# Side-chain replacements in a minibinder for a Variovorax tetratricopeptide repeat protein

The target was a tetratricopeptide repeat protein from Variovorax.

Target sequence: MHDGLEPEGGPELRSDAISLEAAIAMTGISKRTLWRRVSDGTIAKHKEDARGRAMLAFAQIVGLIKLELSDEDLHMIVKADSGDANAQADVGGMFFVAGRFDAAVYWFDLAAAQGSADAMQWLGNCHASGLGVPKDDSLAIMWIAKAASLGHPVACQQIQGMRAGCSEP

Starting binder: MSKLAEDLEKLADKLKEKIPSPELREKIEEVIENATPSNLNEVILKLAELMRESDPKKKKSKIRKLLMAFIKKLQKLFAE

Predicted starting complex, target first:
Amino acid sequence: MHDGLEPEGGPELRSDAISLEAAIAMTGISKRTLWRRVSDGTIAKHKEDARGRAMLAFAQIVGLIKLELSDEDLHMIVKADSGDANAQADVGGMFFVAGRFDAAVYWFDLAAAQGSADAMQWLGNCHASGLGVPKDDSLAIMWIAKAASLGHPVACQQIQGMRAGCSEP
Amino acid sequence: MSKLAEDLEKLADKLKEKIPSPELREKIEEVIENATPSNLNEVILKLAELMRESDPKKKKSKIRKLLMAFIKKLQKLFAE
Repeated sequence: MHDGLEPEGGPELRSDAISLEAAIAMTGISKRTLWRRVSDGTIAKHKEDARGRAMLAFAQIVGLIKLELSDEDLHMIVKADSGDANAQADVGGMFFVAGRFDAAVYWFDLAAAQGSADAMQWLGNCHASGLGVPKDDSLAIMWIAKAASLGHPVACQQIQGMRAGCSEP
Repeated sequence: MSKLAEDLEKLADKLKEKIPSPELREKIEEVIENATPSNLNEVILKLAELMRESDPKKKKSKIRKLLMAFIKKLQKLFAE
């Protein structure tokens, strides 16, 4: 039977999954506590994804994030967790402006590892100010330089300002 | 280019309208008016800080989305 011919119901008929690591990062809840809630049935565990990651029912994680999230935000988080680098950078930015710097760095690290200049520039800010990571000016400059090498406009301006301060004849 | 600048003005107005404190609105306007290519990073960080002051319980997704949209368009403006 081809169920594609039947109209789908509302969102409650679908269950998105989120990786354990993303759940930890976005909620700040320890791995031990999340597994306890799986064992007591409060959070449903899904099959591992193609990468072998432990997956949890996203609907039961959403309320634990402690942010007002639109349906668009939720879809972007699922897309980010599936590996989309642009979504990862955008979700990182969302957590950054909300002041959730540990969660932001988690997503920025993933996006930067895939070559996202936006995420590299954000990581530069995080290291420069100690947001979600220890303050480290050397790491901040390294991330900004990488982003600038990829043409990131803000990072390019930041590098130009550094070179202008060291002007030579 | 003019369309991008028009979109930025509209987003800035919407962002300021969502801030209930006149003091915070004035600070936001001052930060935006002083934006240049050379201080864009500081502008972004200051706007994020002011947004967090207006929503200490982190409940207003609309303000957050407007700020993110504004930041993205501002970065694009200075790329051109």

All structures and binding outcomes here were computed rather than measured.

## Trial 1: methionine in place of Arg52, alanine in place of Lys65

The binder's Arg52 hydrogen-bonded to the backbone of target Phe96 and lay against Val97 through Gly99 and Phe101. Binder Lys65 bonded to target Ser70 and formed salt bridges with Glu72 and Asp73.

The variant was predicted to bind more tightly and became the running best. Neither new residue kept a steady contact, but the binder shifted, bringing its Asn41 against target Phe96. The new seating may have outweighed the lost bonds.

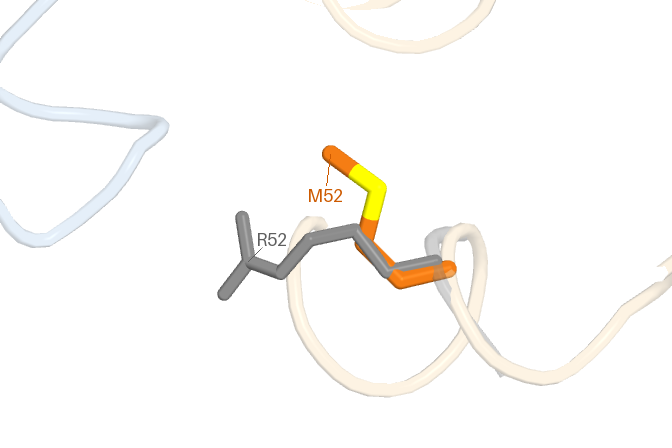
Methionine (orange) in place of Arg52 (gray, overlaid on the new pose), with no target residue (otherwise blue) near enough to draw. These views use one predicted model apiece and draw its polar contacts as dashes; the text goes by what most predictions agree on, which may be fewer bonds.

## Trial 2: phenylalanine in place of Met51, leucine in place of Met68, alanine in place of Gln75

Binder Met51 had no steady partner, Met68 rested on target Gly93 and Val97, and Gln75 on target Val154.

The modelled interaction got much weaker. Leu68 added target Met94, but Phe51 found nothing, Ala75 only grazed the surface, and binder Asn41 lost target Phe96 and hydrogen bonding to Asn125. Those losses may have mattered.

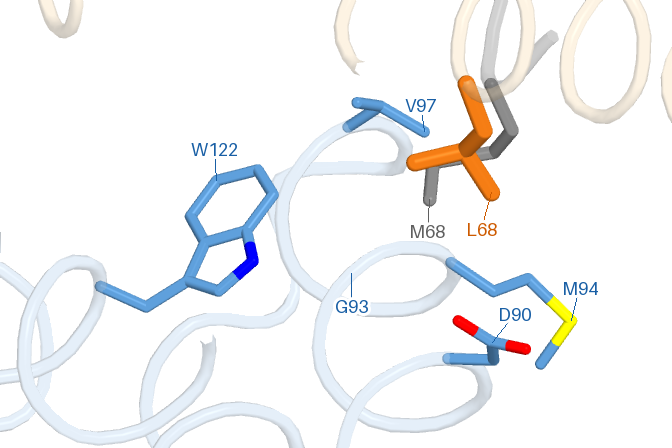
Leucine in place of Met68, near target Gly93, Met94 and Val97.

## Trial 3: valine in place of Ile44, leucine in place of Gln75, valine in place of Ala79

Binder Ile44 packed against target Phe96 and Trp122, while Gln75 and Ala79 met target Val154 and Pro153, respectively.

The calculation strongly disfavored this set and gave no reliable pose. Valine may have been too short for the aromatic pair, though no replacement was isolated.

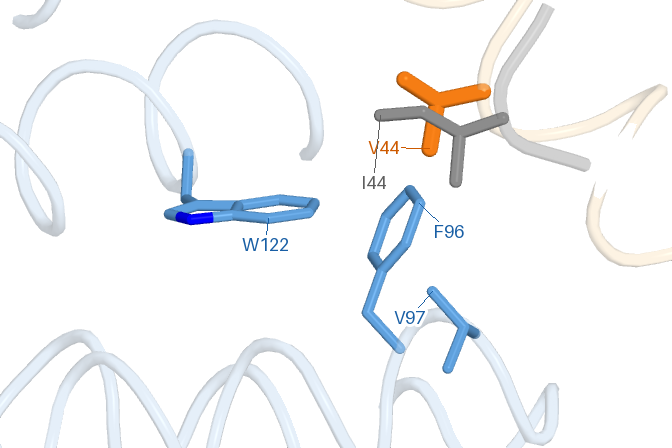
Valine in place of Ile44, near target Phe96 and Trp122.

## Trial 4: asparagine in place of Pro37, histidine in place of Asn41, methionine in place of Arg64, threonine in place of Met68

Binder Pro37 touched target Gln157 and Gln158, and Asn41 bonded to target Asn125. Binder Arg64 held target Asp73 and the Glu68 backbone, while Met68 covered target Gly93 and Val97.

The variant was far inferior by the score, with no dependable placement. Methionine cannot form arginine's salt bridge, one of several plausible costs.

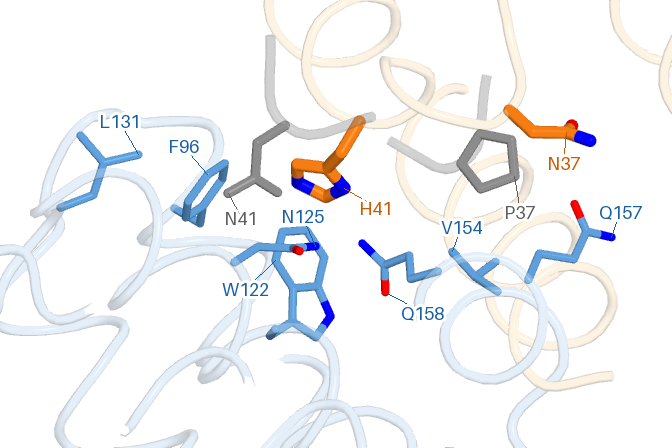
Histidine in place of Asn41 and asparagine in place of Pro37, overlaid on the earlier pose near target Asn125, Gln157 and Gln158.

## Trial 5: methionine in place of Asn41, asparagine in place of Ser61, tryptophan in place of Gln75

Binder Asn41 and Ser61 hydrogen-bonded to target Asn125 and Glu68, respectively, and Gln75 leaned on target Val154.

Predicted binding was much weaker and the pose uncertain. Losing the amide at binder position 41 may have hurt, as might tryptophan's bulk.

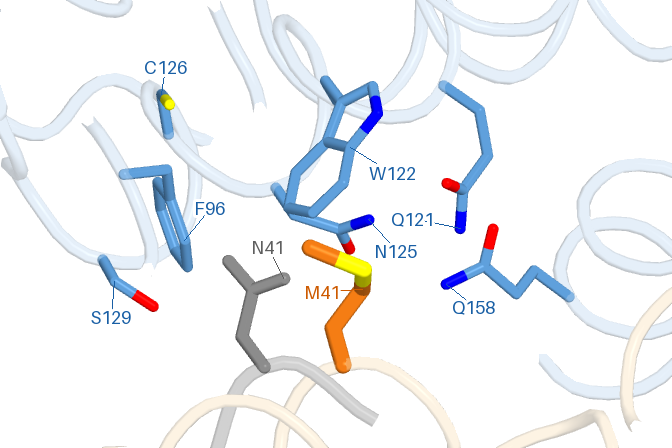
Methionine in place of Asn41, near target Phe96, Gln121 and Asn125.

## Trial 6: serine in place of Ala48, isoleucine in place of Ser61

Binder Ala48 brushed target Val97, while Ser61 bonded to Glu68 and lay along the target loop through Ser70.

The pair was heavily disfavored by the calculation, and no trustworthy complex emerged. Branched, nonpolar isoleucine may have suited that loop poorly.

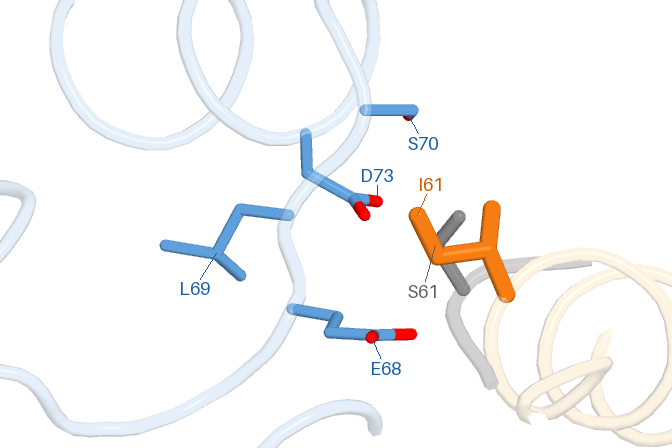
Isoleucine in place of Ser61, near target Glu68, Leu69 and Ser70.

## Trial 7: isoleucine in place of Leu45, phenylalanine in place of Met51

Binder Leu45 sat against target Phe96 and Phe101; Met51 had no lasting contact.

The modelled interaction weakened sharply. Ile45 kept only Phe96, Phe51 skimmed target Val97, and binder Pro37 and Asn41 lost bonds to target Gln158 and the Asn125 backbone. In this setting, the pair seemed to loosen neighboring contacts.

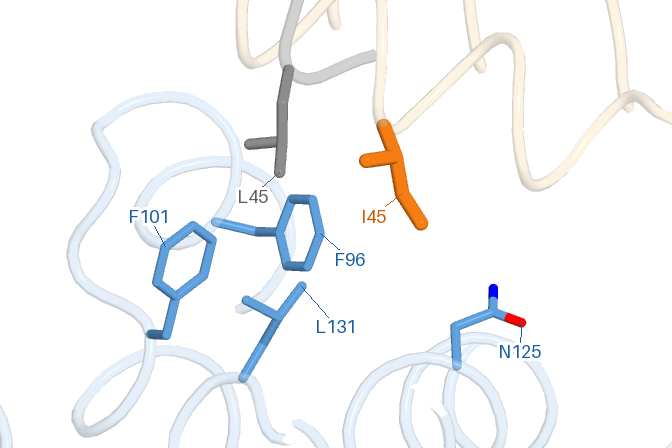
Isoleucine in place of Leu45, near target Phe96 and Phe101.

## Trial 8: valine in place of Leu45, isoleucine in place of Leu67, leucine in place of Lys72

Binder Leu45 contacted target Phe96 and Phe101, Leu67 met target Val97, and Lys72 paired with target Asp90.

By the score this was far inferior, and its placement was unresolved. Leaving Asp90 without a positive partner was one likely cost.

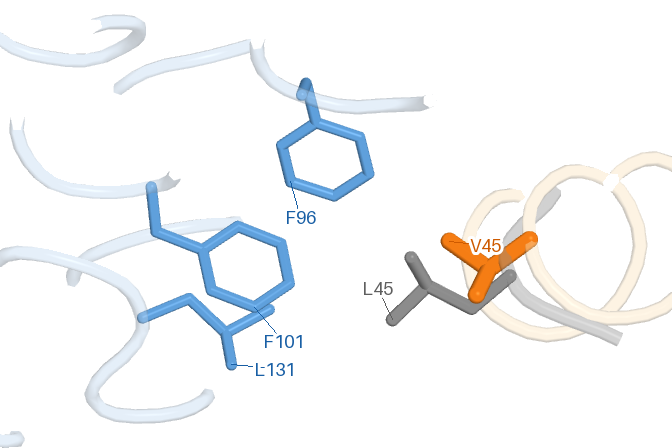
Valine in place of Leu45, overlaid on the earlier pose near target Phe96, Phe101 and Leu131.

## Trial 9: glutamate in place of Leu40, lysine in place of Ile44, glutamine in place of Ser61, tyrosine in place of Phe78

Binder Leu40 grazed target Val154, and Phe78 packed there while its backbone bonded to target Gln157. Binder Ile44 met target Phe96 and Trp122, and Ser61 held target Glu68.

The variant was predicted to bind much more weakly, without a credible pose. Charges beside nonpolar target residues may have been costly to bury.

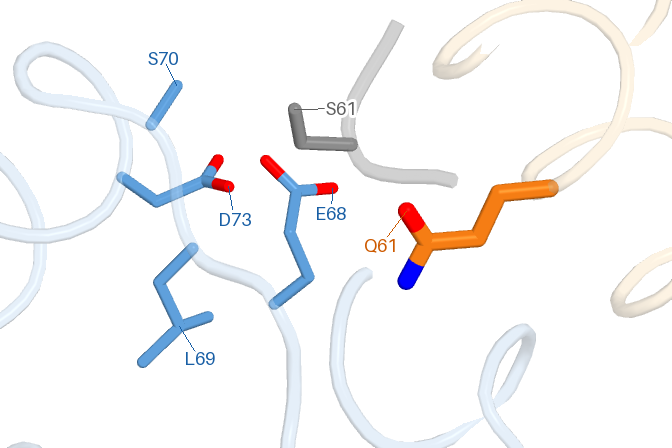
Glutamine in place of Ser61, overlaid on the earlier pose near target Glu68, Ser70 and Asp73.

## Trial 10: methionine in place of Lys59, leucine in place of Lys60, phenylalanine in place of Ser61, arginine in place of Leu67

Binder Lys59, Lys60 and Ser61 all contacted target Glu68, and Leu67 touched target Val97.

The calculation strongly disfavored the set and could not place it reliably. Exchanging lysines for nonpolar residues probably reduced attraction to this acidic loop.

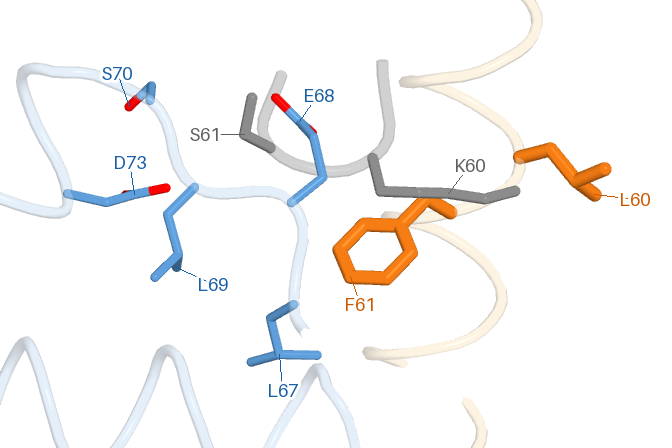
Phenylalanine in place of Ser61 and leucine in place of Lys60, overlaid on the earlier pose near target Glu68 and Asp73.

## Trial 11: tyrosine in place of Leu40, glutamine in place of Ile44

Binder Leu40 scarcely reached target Val154, while Ile44 lay against target Phe96 and Trp122.

The modelled interaction got stronger, making this the running best. Tyr40 packed against target Gln121 and Val154. Gln44 kept both aromatic contacts and bonded to target Gln121 and Asn125, while binder Asn41 gained bonds to Gln121 and Gln158. An uncharged amide apparently suited this border between aromatic and polar residues, though tyrosine may have shared the credit.

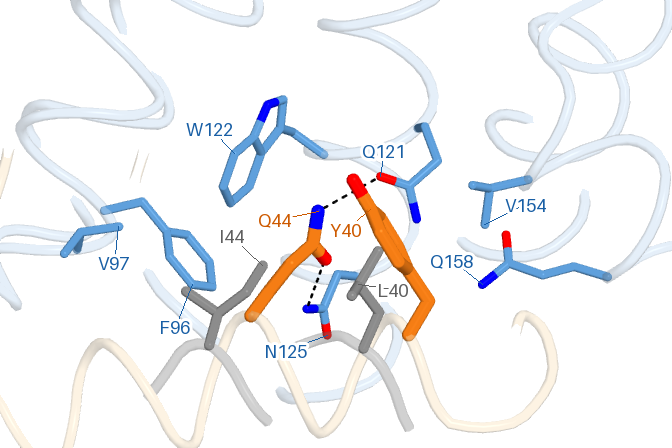
Glutamine in place of Ile44 and tyrosine in place of Leu40, near target Phe96, Gln121, Trp122, Asn125 and Val154.

## Trial 12: serine in place of Ala48, phenylalanine in place of Met51, glutamine in place of Met52

Binder Ala48 now rested on target Phe96 and Val97, Met51 on Val97, and Met52 on Gly99.

The calculation favored all three together, and they were carried forward. Ser48 bonded to the backbone of target Phe96 and Val97, Phe51 covered Val97 and Ala98, and Gln52 brushed Ala98 and Gly99. A small hydroxyl can satisfy exposed backbone groups near a helix end. Ser48 and Phe51 had both appeared in disfavored variants, so their value probably depended on context.

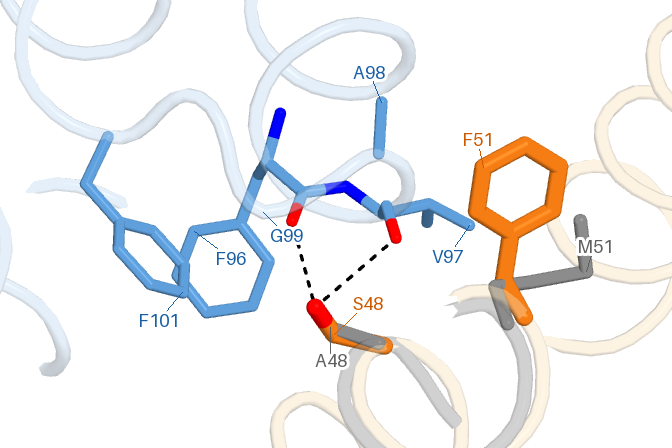
Serine in place of Ala48 and phenylalanine in place of Met51, near target Phe96, Val97 and Ala98.

## Trial 13: isoleucine in place of Leu15, isoleucine in place of Leu45, phenylalanine in place of Leu67, leucine in place of Met68

Binder Leu15 had no steady target contact, and Leu45 only skimmed target Phe96, Phe101 and Leu131. Binder Leu67 met target Val97, and Met68 covered target Gly93, Met94 and Val97.

Superior by the score, this became the running best. Ile45 settled against target Asn125 and Leu131, and Leu68 added target Trp122. Phe67 only grazed Val97, and Ile15 made no contact. Closer packing may explain the gain, although Ile45 and Leu68 had each been in an inferior earlier combination.

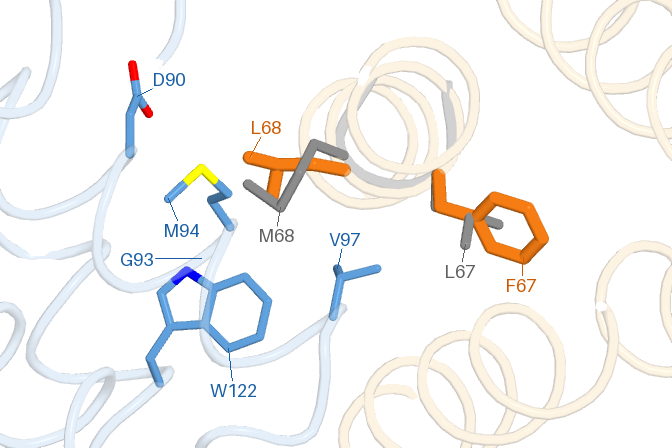
Leucine in place of Met68 and phenylalanine in place of Leu67, near target Gly93, Met94, Val97 and Trp122.

## Trial 14: isoleucine in place of Gln44, alanine in place of Ser48, alanine in place of Ser61

Binder Gln44 bonded to target Gln121 and Asn125, Ser48 to the backbone of target Phe96 and Val97, and Ser61, through its own backbone, to target Glu68.

The variant was predicted to bind more weakly. Ala61 kept its backbone bond. Ile44 and Ala48 still packed but lost their hydrogen bonds, and binder Asn41 lost several too, suggesting that packing alone could not replace this network.

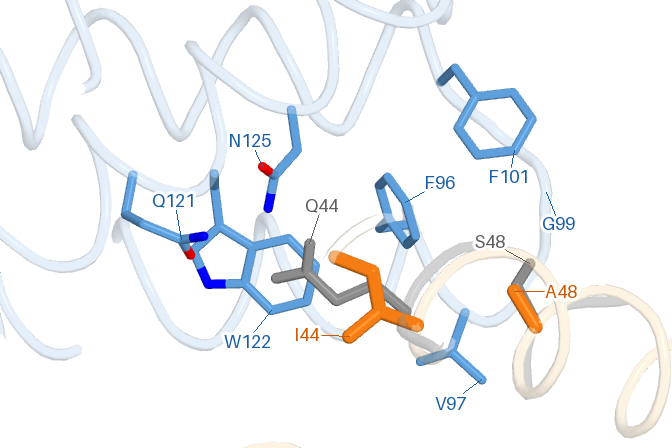
Isoleucine in place of Gln44 and alanine in place of Ser48, near target Phe96, Val97, Gln121 and Asn125.

## Trial 15: glutamate in place of Gln44, asparagine in place of Lys59, tyrosine in place of Arg64, glutamate in place of Gln75

Binder Gln44 bonded to target Gln121 and Asn125, and Gln75 to target Asp118 and His152. Binder Lys59 brushed target Glu68, and Arg64 paired with target Asp73.

The modelled interaction became far weaker, with no convincing pose. Every replacement made the binder more negative, probably a poor match for these acidic target residues.

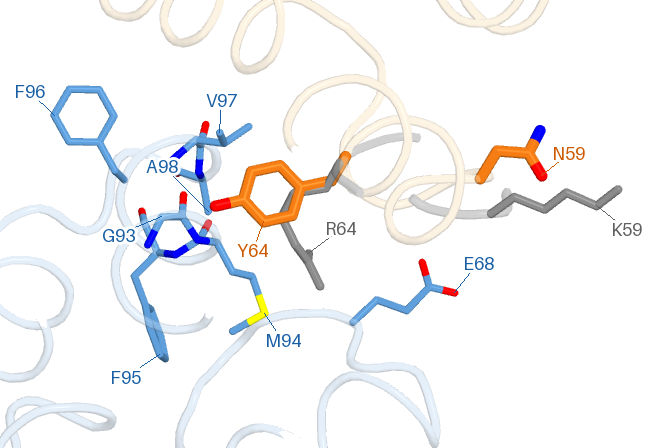
Tyrosine in place of Arg64 and asparagine in place of Lys59, overlaid on the earlier pose near target Glu68, Met94 and Val97.

## Trial 16: threonine in place of Asn41, tryptophan in place of Ile71

Binder Asn41 bonded to target Gln121, Asn125 and Gln158, while Ile71 touched target Trp122.

This pair was strongly disfavored by the calculation. Trp71 still met Trp122, and Thr41 bonded to Asn125 and Gln158, but both it and binder Gln44 lost Gln121. Threonine's shorter reach or crowding by tryptophan may have disturbed the network.

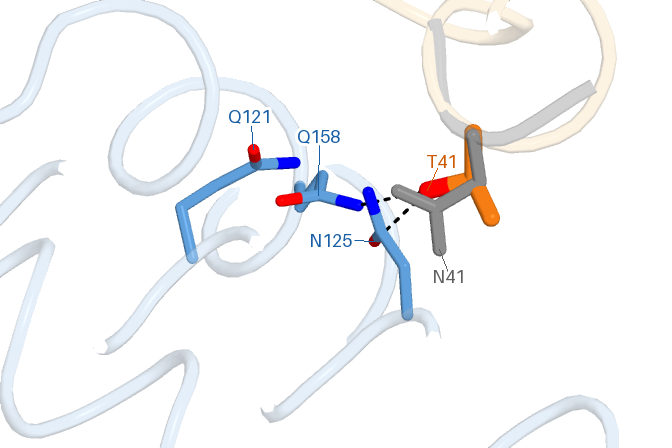
Threonine in place of Asn41, near target Gln121, Asn125 and Gln158.

## Trial 17: serine in place of Asn41, asparagine in place of Lys59, tyrosine in place of Arg64, asparagine in place of Leu68

Binder Asn41 bonded to target Gln121, Asn125 and Gln158, and Lys59 grazed target Glu68. Binder Arg64 held target Asp73 and the Glu68 backbone; Leu68 covered target Gly93, Met94, Val97 and Trp122.

The result was far inferior by the score. Asn59 still grazed Glu68, but Ser41 missed Gln121, Tyr64 packed without arginine's bonds, and Asn68 hardly engaged the nonpolar patch. Both polar anchoring and packing appeared to suffer.

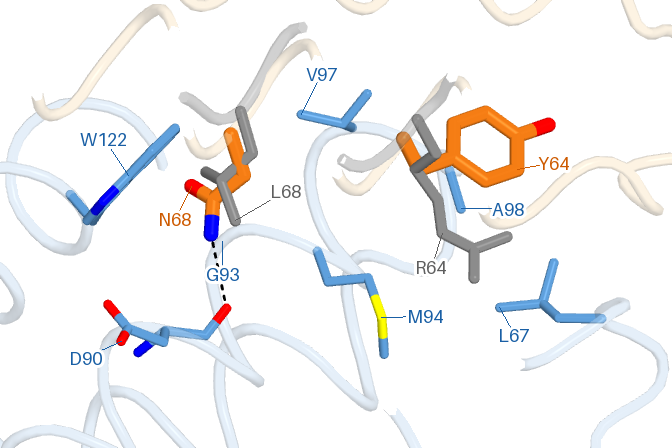
Tyrosine in place of Arg64 and asparagine in place of Leu68, near target Met94, Val97 and Trp122.

## Trial 18: histidine in place of Lys59, glutamine in place of Ser61, arginine in place of Lys72, valine in place of Gln75

Binder Lys59 and Ser61 touched target Glu68, Lys72 paired with target Asp90, and Gln75 bonded to target Asp118 and His152.

Predicted binding was essentially unchanged, and the running best stayed. His59 lost contact, Gln61 met target Ser70, and Arg72 preserved the salt bridge. Val75 packed against target His152, Pro153 and Val154, perhaps offsetting the lost hydrogen bonds.

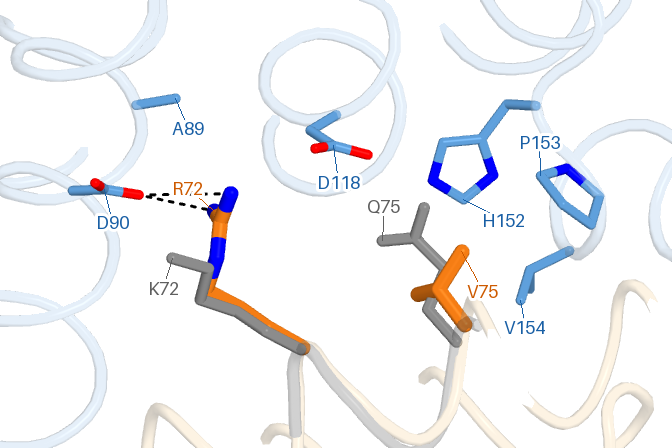
Valine in place of Gln75 and arginine in place of Lys72, near target Asp90, His152 and Val154.

## The overall best design

The best design came from trial 13 and included the gains of trials 1, 11 and 12. It was predicted to bind far more tightly than the starting binder, with a confidently modelled interface.

Final binder: MSKLAEDLEKLADKIKEKIPSPELREKIEEVIENATPSNYNEVQIKLSELFQESDPKKKKSKIRALFLAFIKKLQKLFAE

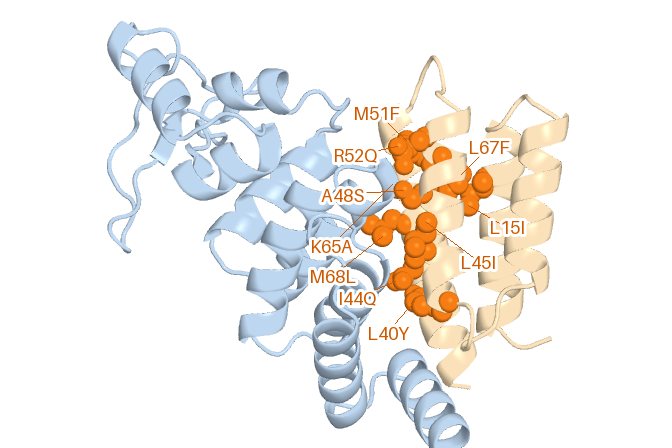
The final complex, with the target pale blue, the binder pale orange and side chains that differ from the start as orange spheres.

## What the target wants from a binder

The predictions favored uncharged amides at binder positions 41 and 44, bonding to target Gln121, Asn125 and Gln158, with Tyr40 alongside. They favored a small hydroxyl at 48 for the backbone of target Phe96 and Val97. Nonpolar binder residues at 45, 51, 68 and 71 covered target Leu131, Val97, Met94 and Trp122. Binder Arg64 and a positive residue at 72 matched target Asp73 and Asp90, while positions 59, 61 and 75 tolerated some variation.

Variants that replaced Asn41 or Arg64, put a charge at 44, made 68 polar or removed the charge at 72 were all disfavored. Because replacements always came in groups, these preferences remain inferences, and the same side chain could fare differently with different neighbors.